MinC minibinder: mutant notes

The target is the bacterial septum site-determining protein MinC, which helps keep cell division at the right place; the chain used here may be only one domain of it. The binder is a minibinder, a single small chain of 69 residues.

Target sequence: PPPAGLTVRHPVRSGQVIYVPHGDLVVLSPVSSGAELIANDNIHVYAPLRGRAMAGAHNNADASIFCMSLEAEFVSIAGRYLMADEIPDEHRGKPARISVQNDGLVITRL

Starting binder sequence: MKLTLREQPEQLSSELPPELEERPDLIYVEFDLDDGTIIIAFANPEQIEEDREDLQEIIDQFEARRAAQ

This is the structural model for those sequences.
Amino acid sequence: PPPAGLTVRHPVRSGQVIYVPHGDLVVLSPVSSGAELIANDNIHVYAPLRGRAMAGAHNNADASIFCMSLEAEFVSIAGRYLMADEIPDEHRGKPARISVQNDGLVITRL
Amino acid sequence: MKLTLREQPEQLSSELPPELEERPDLIYVEFDLDDGTIIIAFANPEQIEEDREDLQEIIDQFEARRAAQ
């Protein structure tokens, strides 16, 4: 059976880091600026993502980051990343899926 | 389930990404499960107290998971 992962129901606050080495990290509350999420598999943020999210940390390029409002300082999947100023304005503040295509990050509207 | 407070990333049982290995000032709470480890890090002890209910909710989640096995 797949690893269980972690579901976080409360806000993840500035200065906090959550690392889930196995399974998905699912967050049901806002992720504040200055907060960090790290998972070896997928990250799901059913709320605004304002901090940093690093999915697929051990070169799992099949991982995705999902969020309800893409306001992140930094996103990465398997070593490919985008800084806040590299996120296209059309996706900023919008629901989004981030994934790897052609060795780069692609943002798809949810 | 065991909870372990660790002040240095090299003391953790899990292999860490470089971002955490470069953060020796964080206070790490390691949740030791039968089938894995979860890590939550905090900037200072006051933040742990502010998040006590959140930490308890996570503990309850793992205890419920274990009881269902």
């Amino acid at each position: 059976p797949p690893p269980a992962g972690l579901t976080v129901r409360h806000p993840v606050r500035s200065g906090q880091v959550i690392y889930v080495p196995h399974g998905d990290l699912v967050v049901l509350s806002p992720v504040s600026s200055g907060a960090e999420l790290i998972a070896n598999d997928n990250i799901h943020v059913y709320a605004p993502l304002r901090g940093r999210a690093m999915a697929g940390a051990h070169n799992n390029a099949d991982a995705s980051i999902f969020c309800m409002s893409l306001e992140a300082e930094f996103v990465s999947i398997a070593g490919r990343y985008l800084m806040a100023d590299e996120i296209p304005d059309e996706h900023r503040g919008k629901p989004a899926r981030i994934s790897v295509q052609n060795d780069g990050l692609v943002i798809t509207r949810l | 389930m065991k909870l372990t407070l660790r002040e240095q990333p090299e003391q953790l049982s899990s292999e860490l990404p470089p971002e955490l290995e470069e953060r020796p000032d964080l206070i790490y709470v390691e949740f030791d499960l039968d089938d894995g480890t979860i890590i939550i890090a905090f900037a200072n002890p006051e933040q742990i107290e502010e998040d006590r209910e959140d930490l308890q909710e996570i503990i309850d989640q793992f205890e419920a998971r274990r009881a269902a096995q």

Everything below, structures and outcomes alike, was computed by models, and nothing was measured at the bench.

The site on the target combined strand residues, chiefly Leu6, Thr7, Val17 to Val20, Glu36, Ile38 and Met54, with loops around Pro2 to Gly5 and Arg9 to Gln16. In the starting model, the binder's third strand lay along the target's Val17 to Tyr19. Binder Ile39 and Ala41 made backbone hydrogen bonds to target Tyr19 and Val17, while binder Ile38, Ile40 and Phe42 touched target Leu6 and Val20, Ile18, and Gln16, respectively. Binder Leu16, Pro17 and Leu20 covered target Tyr19, and binder Arg23 formed a salt bridge with target Glu36. On the second helix, binder Asp51 and Asp54 faced target Arg13, with Glu57 near target Arg9 and His10.

The first mutant combined alanine 43 to proline with aspartate 51 to asparagine, and predicted binding went up, so it became the current lead. Pro43 now packed against target Gly15, which Ala43 had scarcely reached, perhaps because proline is the larger nonpolar residue. Asn51 gave up the salt bridge to target Arg13 but kept a hydrogen bond to it. Binder Leu16 and Leu20 lost contact with target Tyr19. The two replacements were not tested apart.

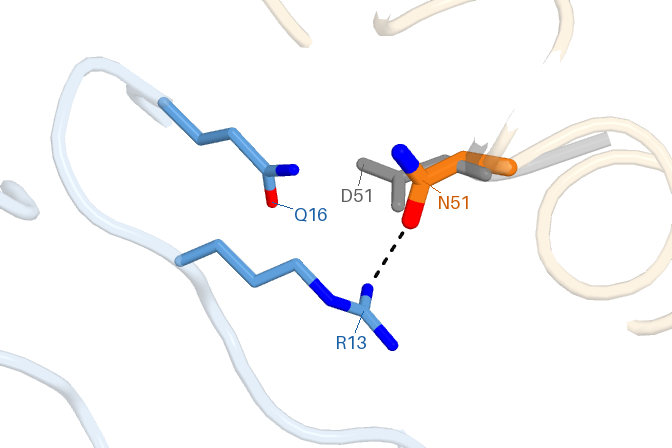
Aspartate 51 to asparagine, with the old side chain in gray, the new one in orange, and the target's Arg13 and Gln16 in blue. Throughout, dashed lines are the polar contacts of just the one model drawn; the discussion ignores those that don't recur across predictions.

The next mutant carried threonine 4 to serine and isoleucine 40 to alanine. Of the two designs, the better predicted binder was the current lead, by a large margin. Thr4 had no steady contact with the target, whereas Ile40 lay against target Ile18. The model could not place this mutant reliably, so its contacts are unknown. Alanine's smaller nonpolar side chain may have covered Ile18 less well.

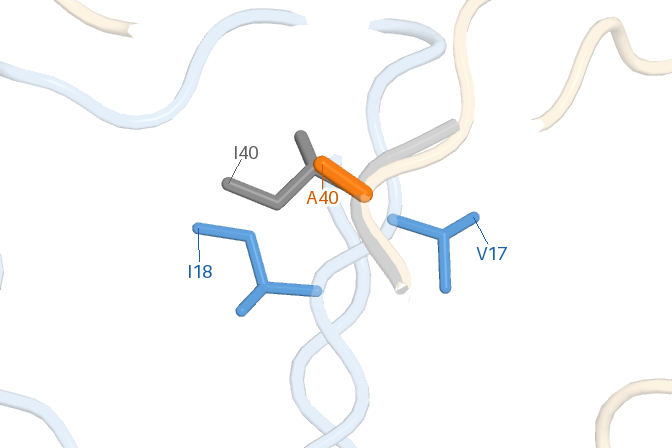
Isoleucine 40 to alanine, shown with the target's Val17 and Ile18.

Against the target, isoleucine 40 to leucine plus aspartate 54 to leucine made for a worse predicted binder, and the lead stood. Leu40 still packed on target Ile18. Asp54 had held a salt bridge with target Arg13 and touched target His10; Leu54 leaned on target Val8 instead. The lost charge pairing is a plausible cost, since leucine cannot replace it.

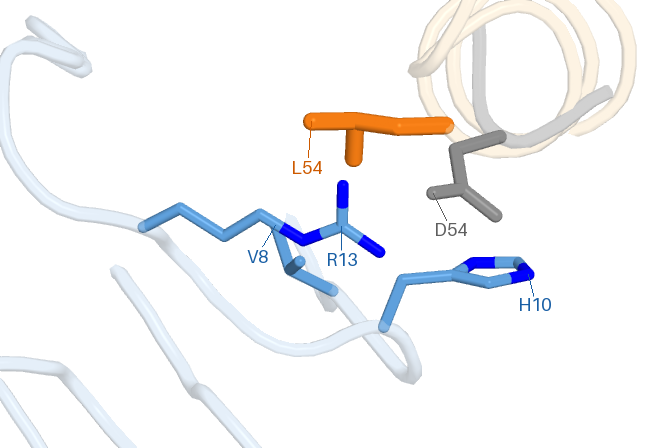
Aspartate 54 to leucine, shown with the target's Val8, His10 and Arg13.

Our calculations indicated that glutamate 21 to alanine with tyrosine 28 to valine favored complex formation, and both replacements were carried forward. Neither position touched the target before or after. The only recorded change was that binder Leu20 lost its contact with target Ile38, so the contacts do not explain the gain.

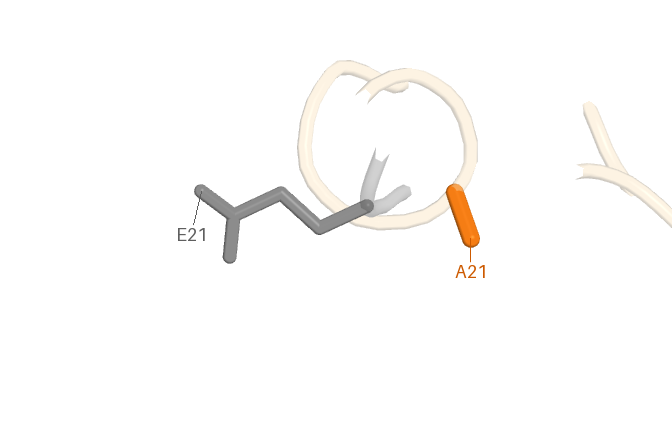
Glutamate 21 to alanine, with no target residue close enough to be drawn.

Given alanine 41 to serine and asparagine 51 to phenylalanine, the mutant was expected to fall far short of the current lead, which was kept. Ala41 had paired with target Val17 through its backbone, and Asn51 had hydrogen-bonded to target Arg13. No trustworthy placement came out for the mutant. Phenylalanine's side chain cannot make asparagine's hydrogen bond, which may have contributed.

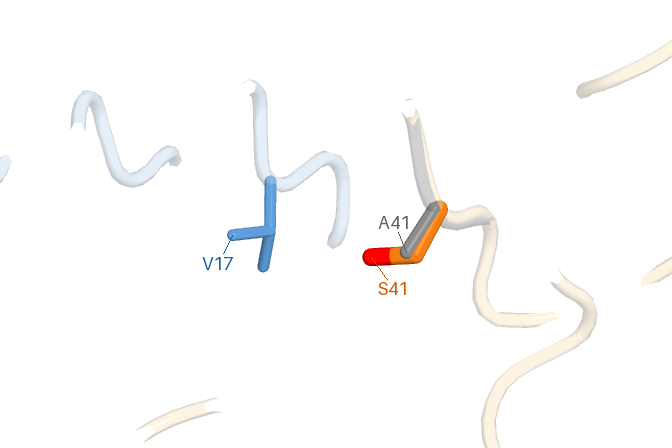
Alanine 41 to serine, shown with the target's Val17.

With aspartate 35 to leucine, isoleucine 58 to threonine and glutamine 61 to glycine together, predicted binding went down sharply, and the lead was unchanged. Asp35 had only grazed target Pro3, Ala4 and His22. Ile58 had packed on target Leu6, and the Gln61 side chain had hydrogen-bonded to the backbone of target Thr7. The mutant's pose was too uncertain to read. Glycine has no side chain to keep that bond, though the share of each replacement is unknown.

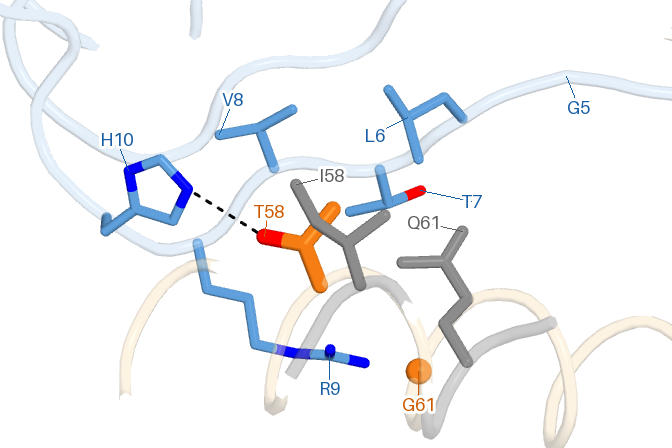
Isoleucine 58 to threonine and glutamine 61 to glycine, shown with target residues including Leu6, Thr7 and His10.

Then came phenylalanine 42 to threonine on its own. Of the two, the better predicted binder was the current lead, again by a wide margin. Phe42 had packed on target Gln16; the mutant gave no dependable pose. Threonine is smaller and not aromatic, so it probably covered less of that surface.

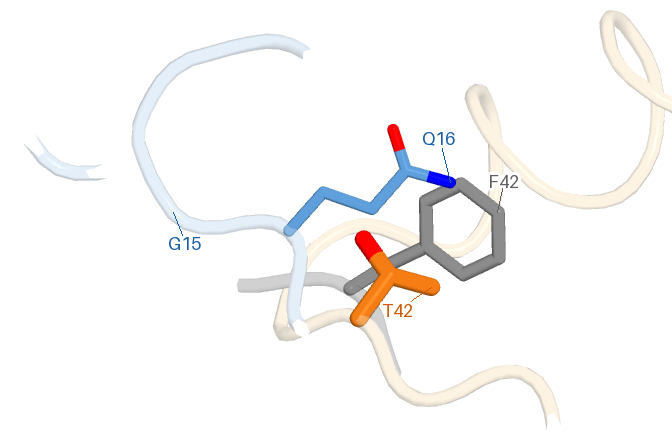
Phenylalanine 42 to threonine, shown with the target's Gly15 and Gln16.

Against the target, glutamate 19 to alanine, alanine 41 to proline and asparagine 51 to phenylalanine made for a far worse predicted binder, so none was kept. Glu19 had touched target Ile38 and Met54, Ala41 had paired with target Val17, and Asn51 had bonded to target Arg13. The mutant's own contacts could not be modelled with confidence. Proline generally suits a strand poorly, which may have hurt the pairing at 41.

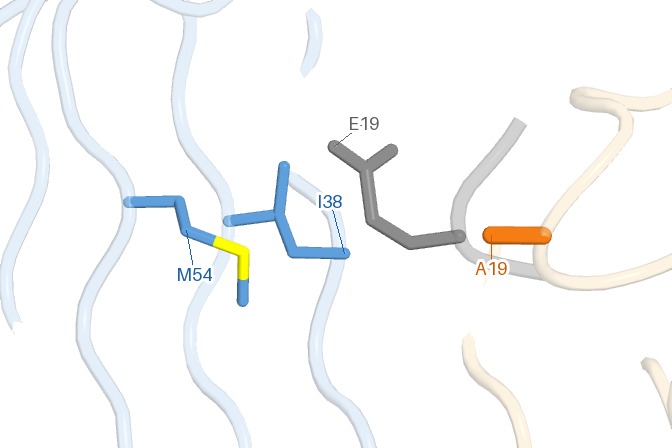
Glutamate 19 to alanine, laid onto the earlier design's pose, with the target's Ile38 and Met54.

Our calculations indicated that arginine 6 to tyrosine with aspartate 32 to valine favored complex formation, making this mutant the current lead. Both positions stayed clear of the target. Binder Ala41 gained packing on target Val17, but nothing in the contacts links that to either replacement.

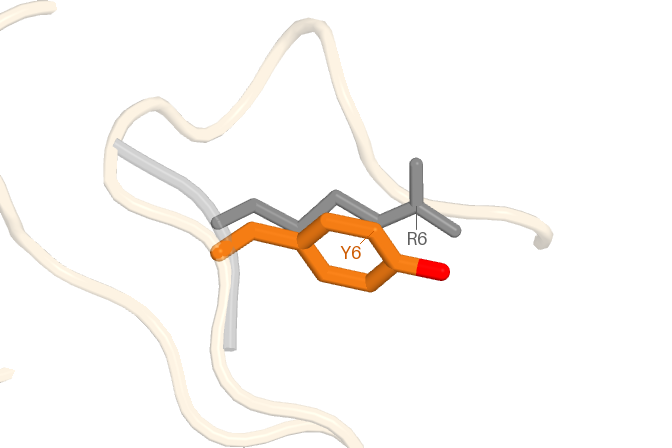
Arginine 6 to tyrosine, with no target residue close enough to be drawn.

Given glutamine 8 to serine, aspartate 25 to glutamate and glycine 36 to glutamate, the mutant was expected to surpass the current lead, and it took over. Positions 8 and 25 made no steady contact. At 36, where glycine had no side chain to offer, the binder's new glutamate hydrogen-bonded to the backbone of target Ala4. Binder Leu16 and Pro17 also gained contact with target Tyr19 and Ile38, respectively, while Ala41 and Phe62 lost packing on target Val17 and Leu6. The new bond may have helped, but the three changes came together.

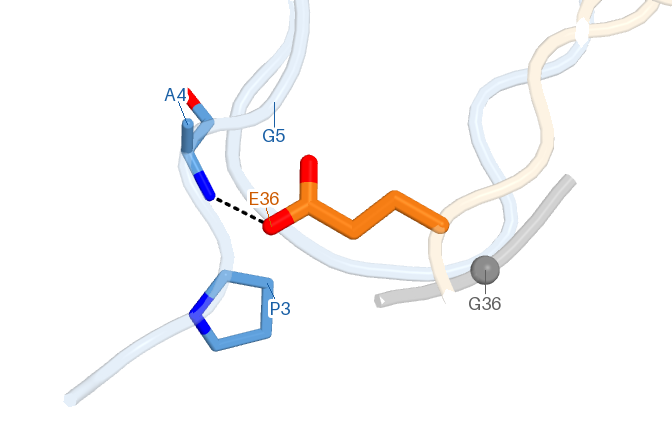
Glycine 36 to glutamate, shown with the target's Pro3, Ala4 and Gly5.

With glutamate 57 to serine and phenylalanine 62 to threonine, predicted binding went down by a large amount, and the lead held. Glu57 had lightly touched target Arg9 and His10, and Phe62 target Leu6; both touches vanished. Binder Ile38 also lost target Val20. Serine's lack of charge beside an arginine may be part of the reason.

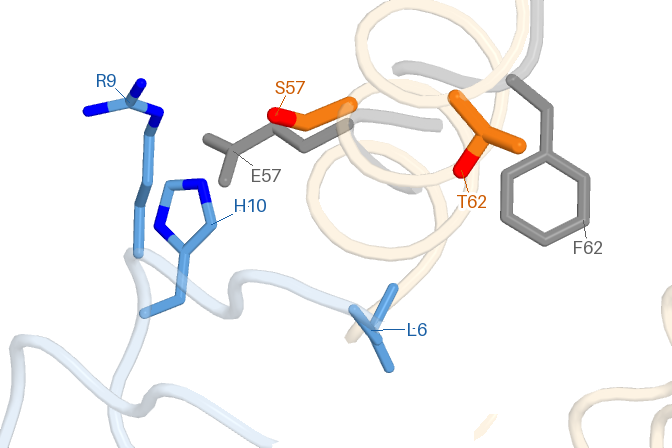
Glutamate 57 to serine and phenylalanine 62 to threonine, shown with the target's Leu6, Arg9 and His10.

The next mutant had isoleucine 38 to valine, isoleucine 39 to valine and alanine 41 to serine. Of the two, the better predicted binder was clearly the current lead. Yet Val38 still packed on target Leu6 and Val20, Val39 kept its contacts with target Tyr19, and Ser41 even added a side-chain hydrogen bond to the backbone of target Val17. Only binder Leu16's contact with target Tyr19 disappeared. The contacts do not account for so large a drop.

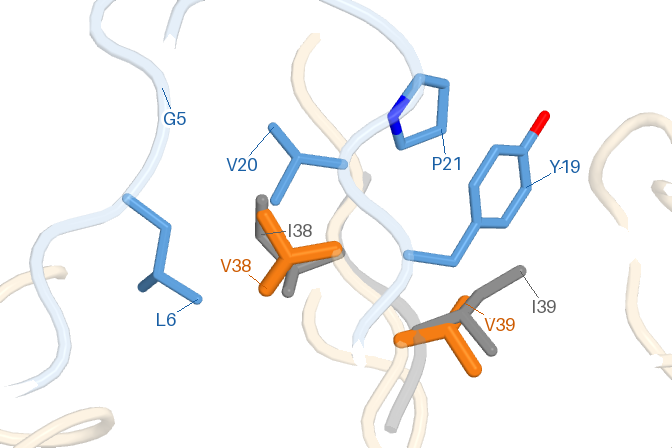
Isoleucine 38 and isoleucine 39 to valine, shown with target residues including Leu6, Tyr19 and Val20.

Against the target, proline 43 to phenylalanine, tested alone, made for a far worse predicted binder, and Pro43 stayed. Phe43 still packed on target Gly15, but binder Pro17 lost target Ile38, and binder Glu19 lost target Glu36 and Ile38. Phenylalanine's bulk may have disturbed the fit nearby.

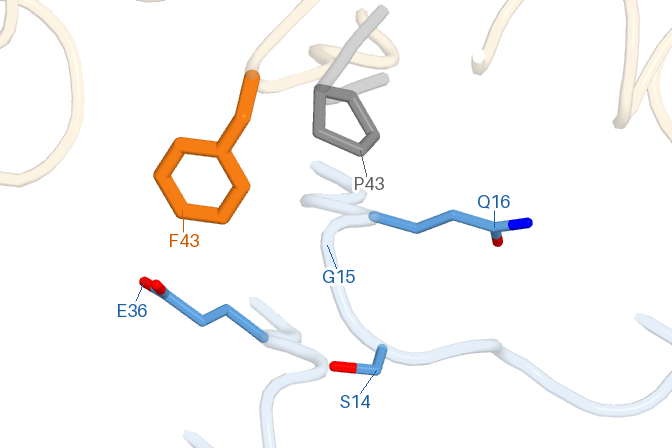
Proline 43 to phenylalanine, shown with the target's Ser14, Gly15, Gln16 and Glu36.

Our calculations indicated that isoleucine 38 to glutamine plus proline 43 to lysine strongly disfavored complex formation, so the lead remained. Ile38 had packed on target Leu6 and Val20, and Pro43 on target Gly15. No reliable pose was found. A polar glutamine is a likely mismatch for the nonpolar pair, though the lysine may share the blame.

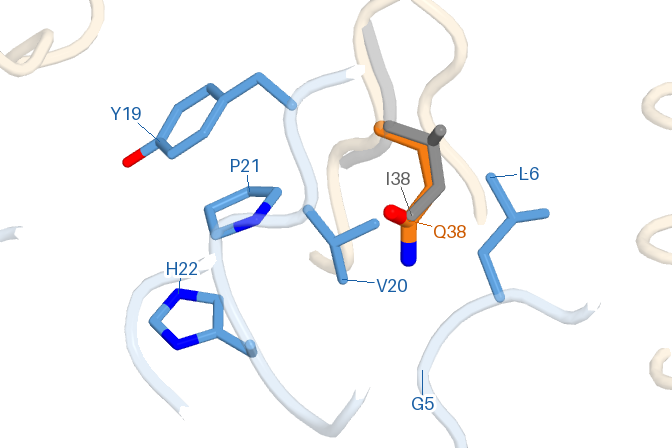
Isoleucine 38 to glutamine, shown with target residues including Leu6, Tyr19 and Val20.

Given glutamate 36 to tryptophan in the binder, the mutant was expected to surpass the current lead, and it was carried forward. The glutamate's bond to target Ala4 gave way to packing on target Ala4 and Gly5, plus a side-chain hydrogen bond to the backbone of Gly5. Binder Arg65 lost its own bond to Gly5, and Gln61 its packing on target Thr7. Tryptophan's broad aromatic surface probably outweighed those losses.

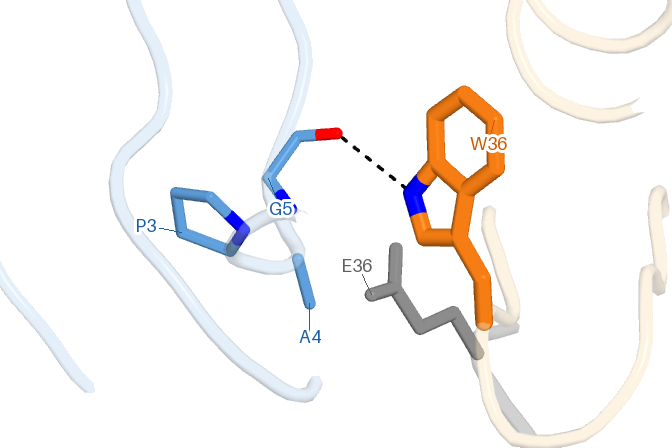
Glutamate 36 to tryptophan, shown with the target's Pro3, Ala4 and Gly5.

With alanine 41 to isoleucine, proline 43 to tyrosine and glutamate 57 to glutamine, predicted binding went down heavily, and the lead was retained. Ala41 had paired with and packed on target Val17, Pro43 had packed on target Gly15, and Glu57 had formed a salt bridge with target Arg9. The mutant's pose was unreliable. Uncharged glutamine cannot form that salt bridge, but the replacements were not separated.

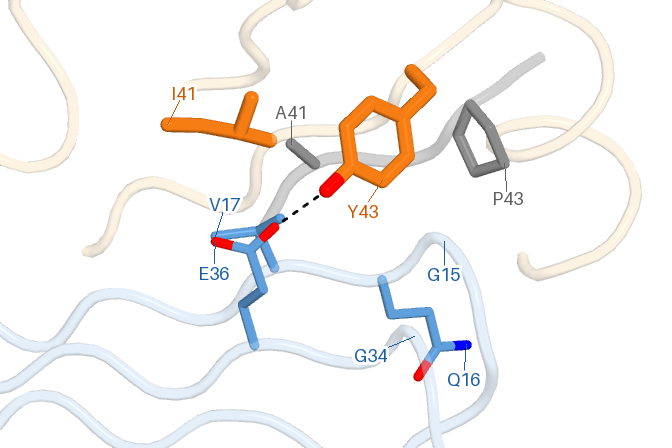
Proline 43 to tyrosine and alanine 41 to isoleucine, shown with target residues including Gly15, Gln16 and Val17.

Another mutant paired glutamate 57 to threonine with arginine 65 to valine. Of the two, the better predicted binder was the current lead, by far. Glu57 had again held target Arg9, while Arg65 had only brushed target Pro2, Pro3 and Ala4. No dependable pose was obtained. Threonine, too, lacks the charge to pair with Arg9.

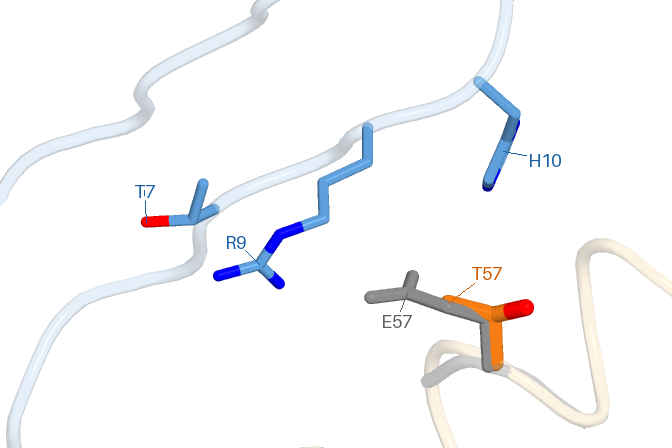
Glutamate 57 to threonine, shown with the target's Thr7, Arg9 and His10.

The overall best was therefore the mutant that brought in Trp36, together with the replacements kept before it. It was predicted to bind far better than the starting design, and its interface was modelled with confidence.

Final binder sequence: MKLTLYESPEQLSSELPPELAERPELIVVEFVLDDWTIIIAFPNPEQIEENREDLQEIIDQFEARRAAQ

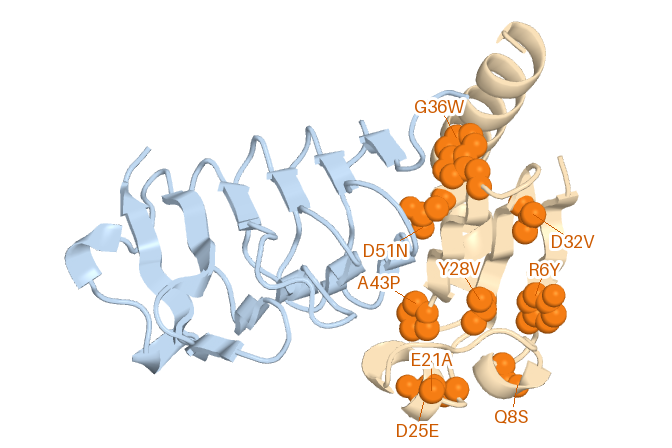
The whole final complex, with the target in pale blue, the binder in pale orange, and the side chains that differ from the start as orange spheres.

The predictions favored a binder that lays a nonpolar strand along the target's Val17 to Tyr19. Ile38, Ile39 and Ile40 carried that strand. Alanine at 40 and glutamine at 38 appeared only in failing mutants, and even valines at 38 and 39 did, though always in company. Phe42 had the clearest support, because threonine alone there was very costly. Position 41 favored small alanine: serine, proline and isoleucine all came with large losses, never alone. Position 43 favored compact proline; phenylalanine alone failed, and lysine and tyrosine failed in company.

At 36, a large aromatic side chain over target Ala4 and Gly5 was the best of those tried, as the step from glutamate to tryptophan showed on its own. Leu16, Pro17 and Leu20 supplied nonpolar cover around target Tyr19, and were never varied.

Facing the target's basic loop, the predictions favored acidic or hydrogen-bonding side chains: Asn51 and Asp54 toward Arg13, and Glu57 toward Arg9. Phenylalanine at 51, leucine at 54, and serine, glutamine or threonine at 57 all sat in losing mutants, though none was tested alone. Arg23 meeting target Glu36 was the matching basic contact. Away from the interface, several replacements accompanied predicted gains that the contacts could not explain, so they offer no firm rule.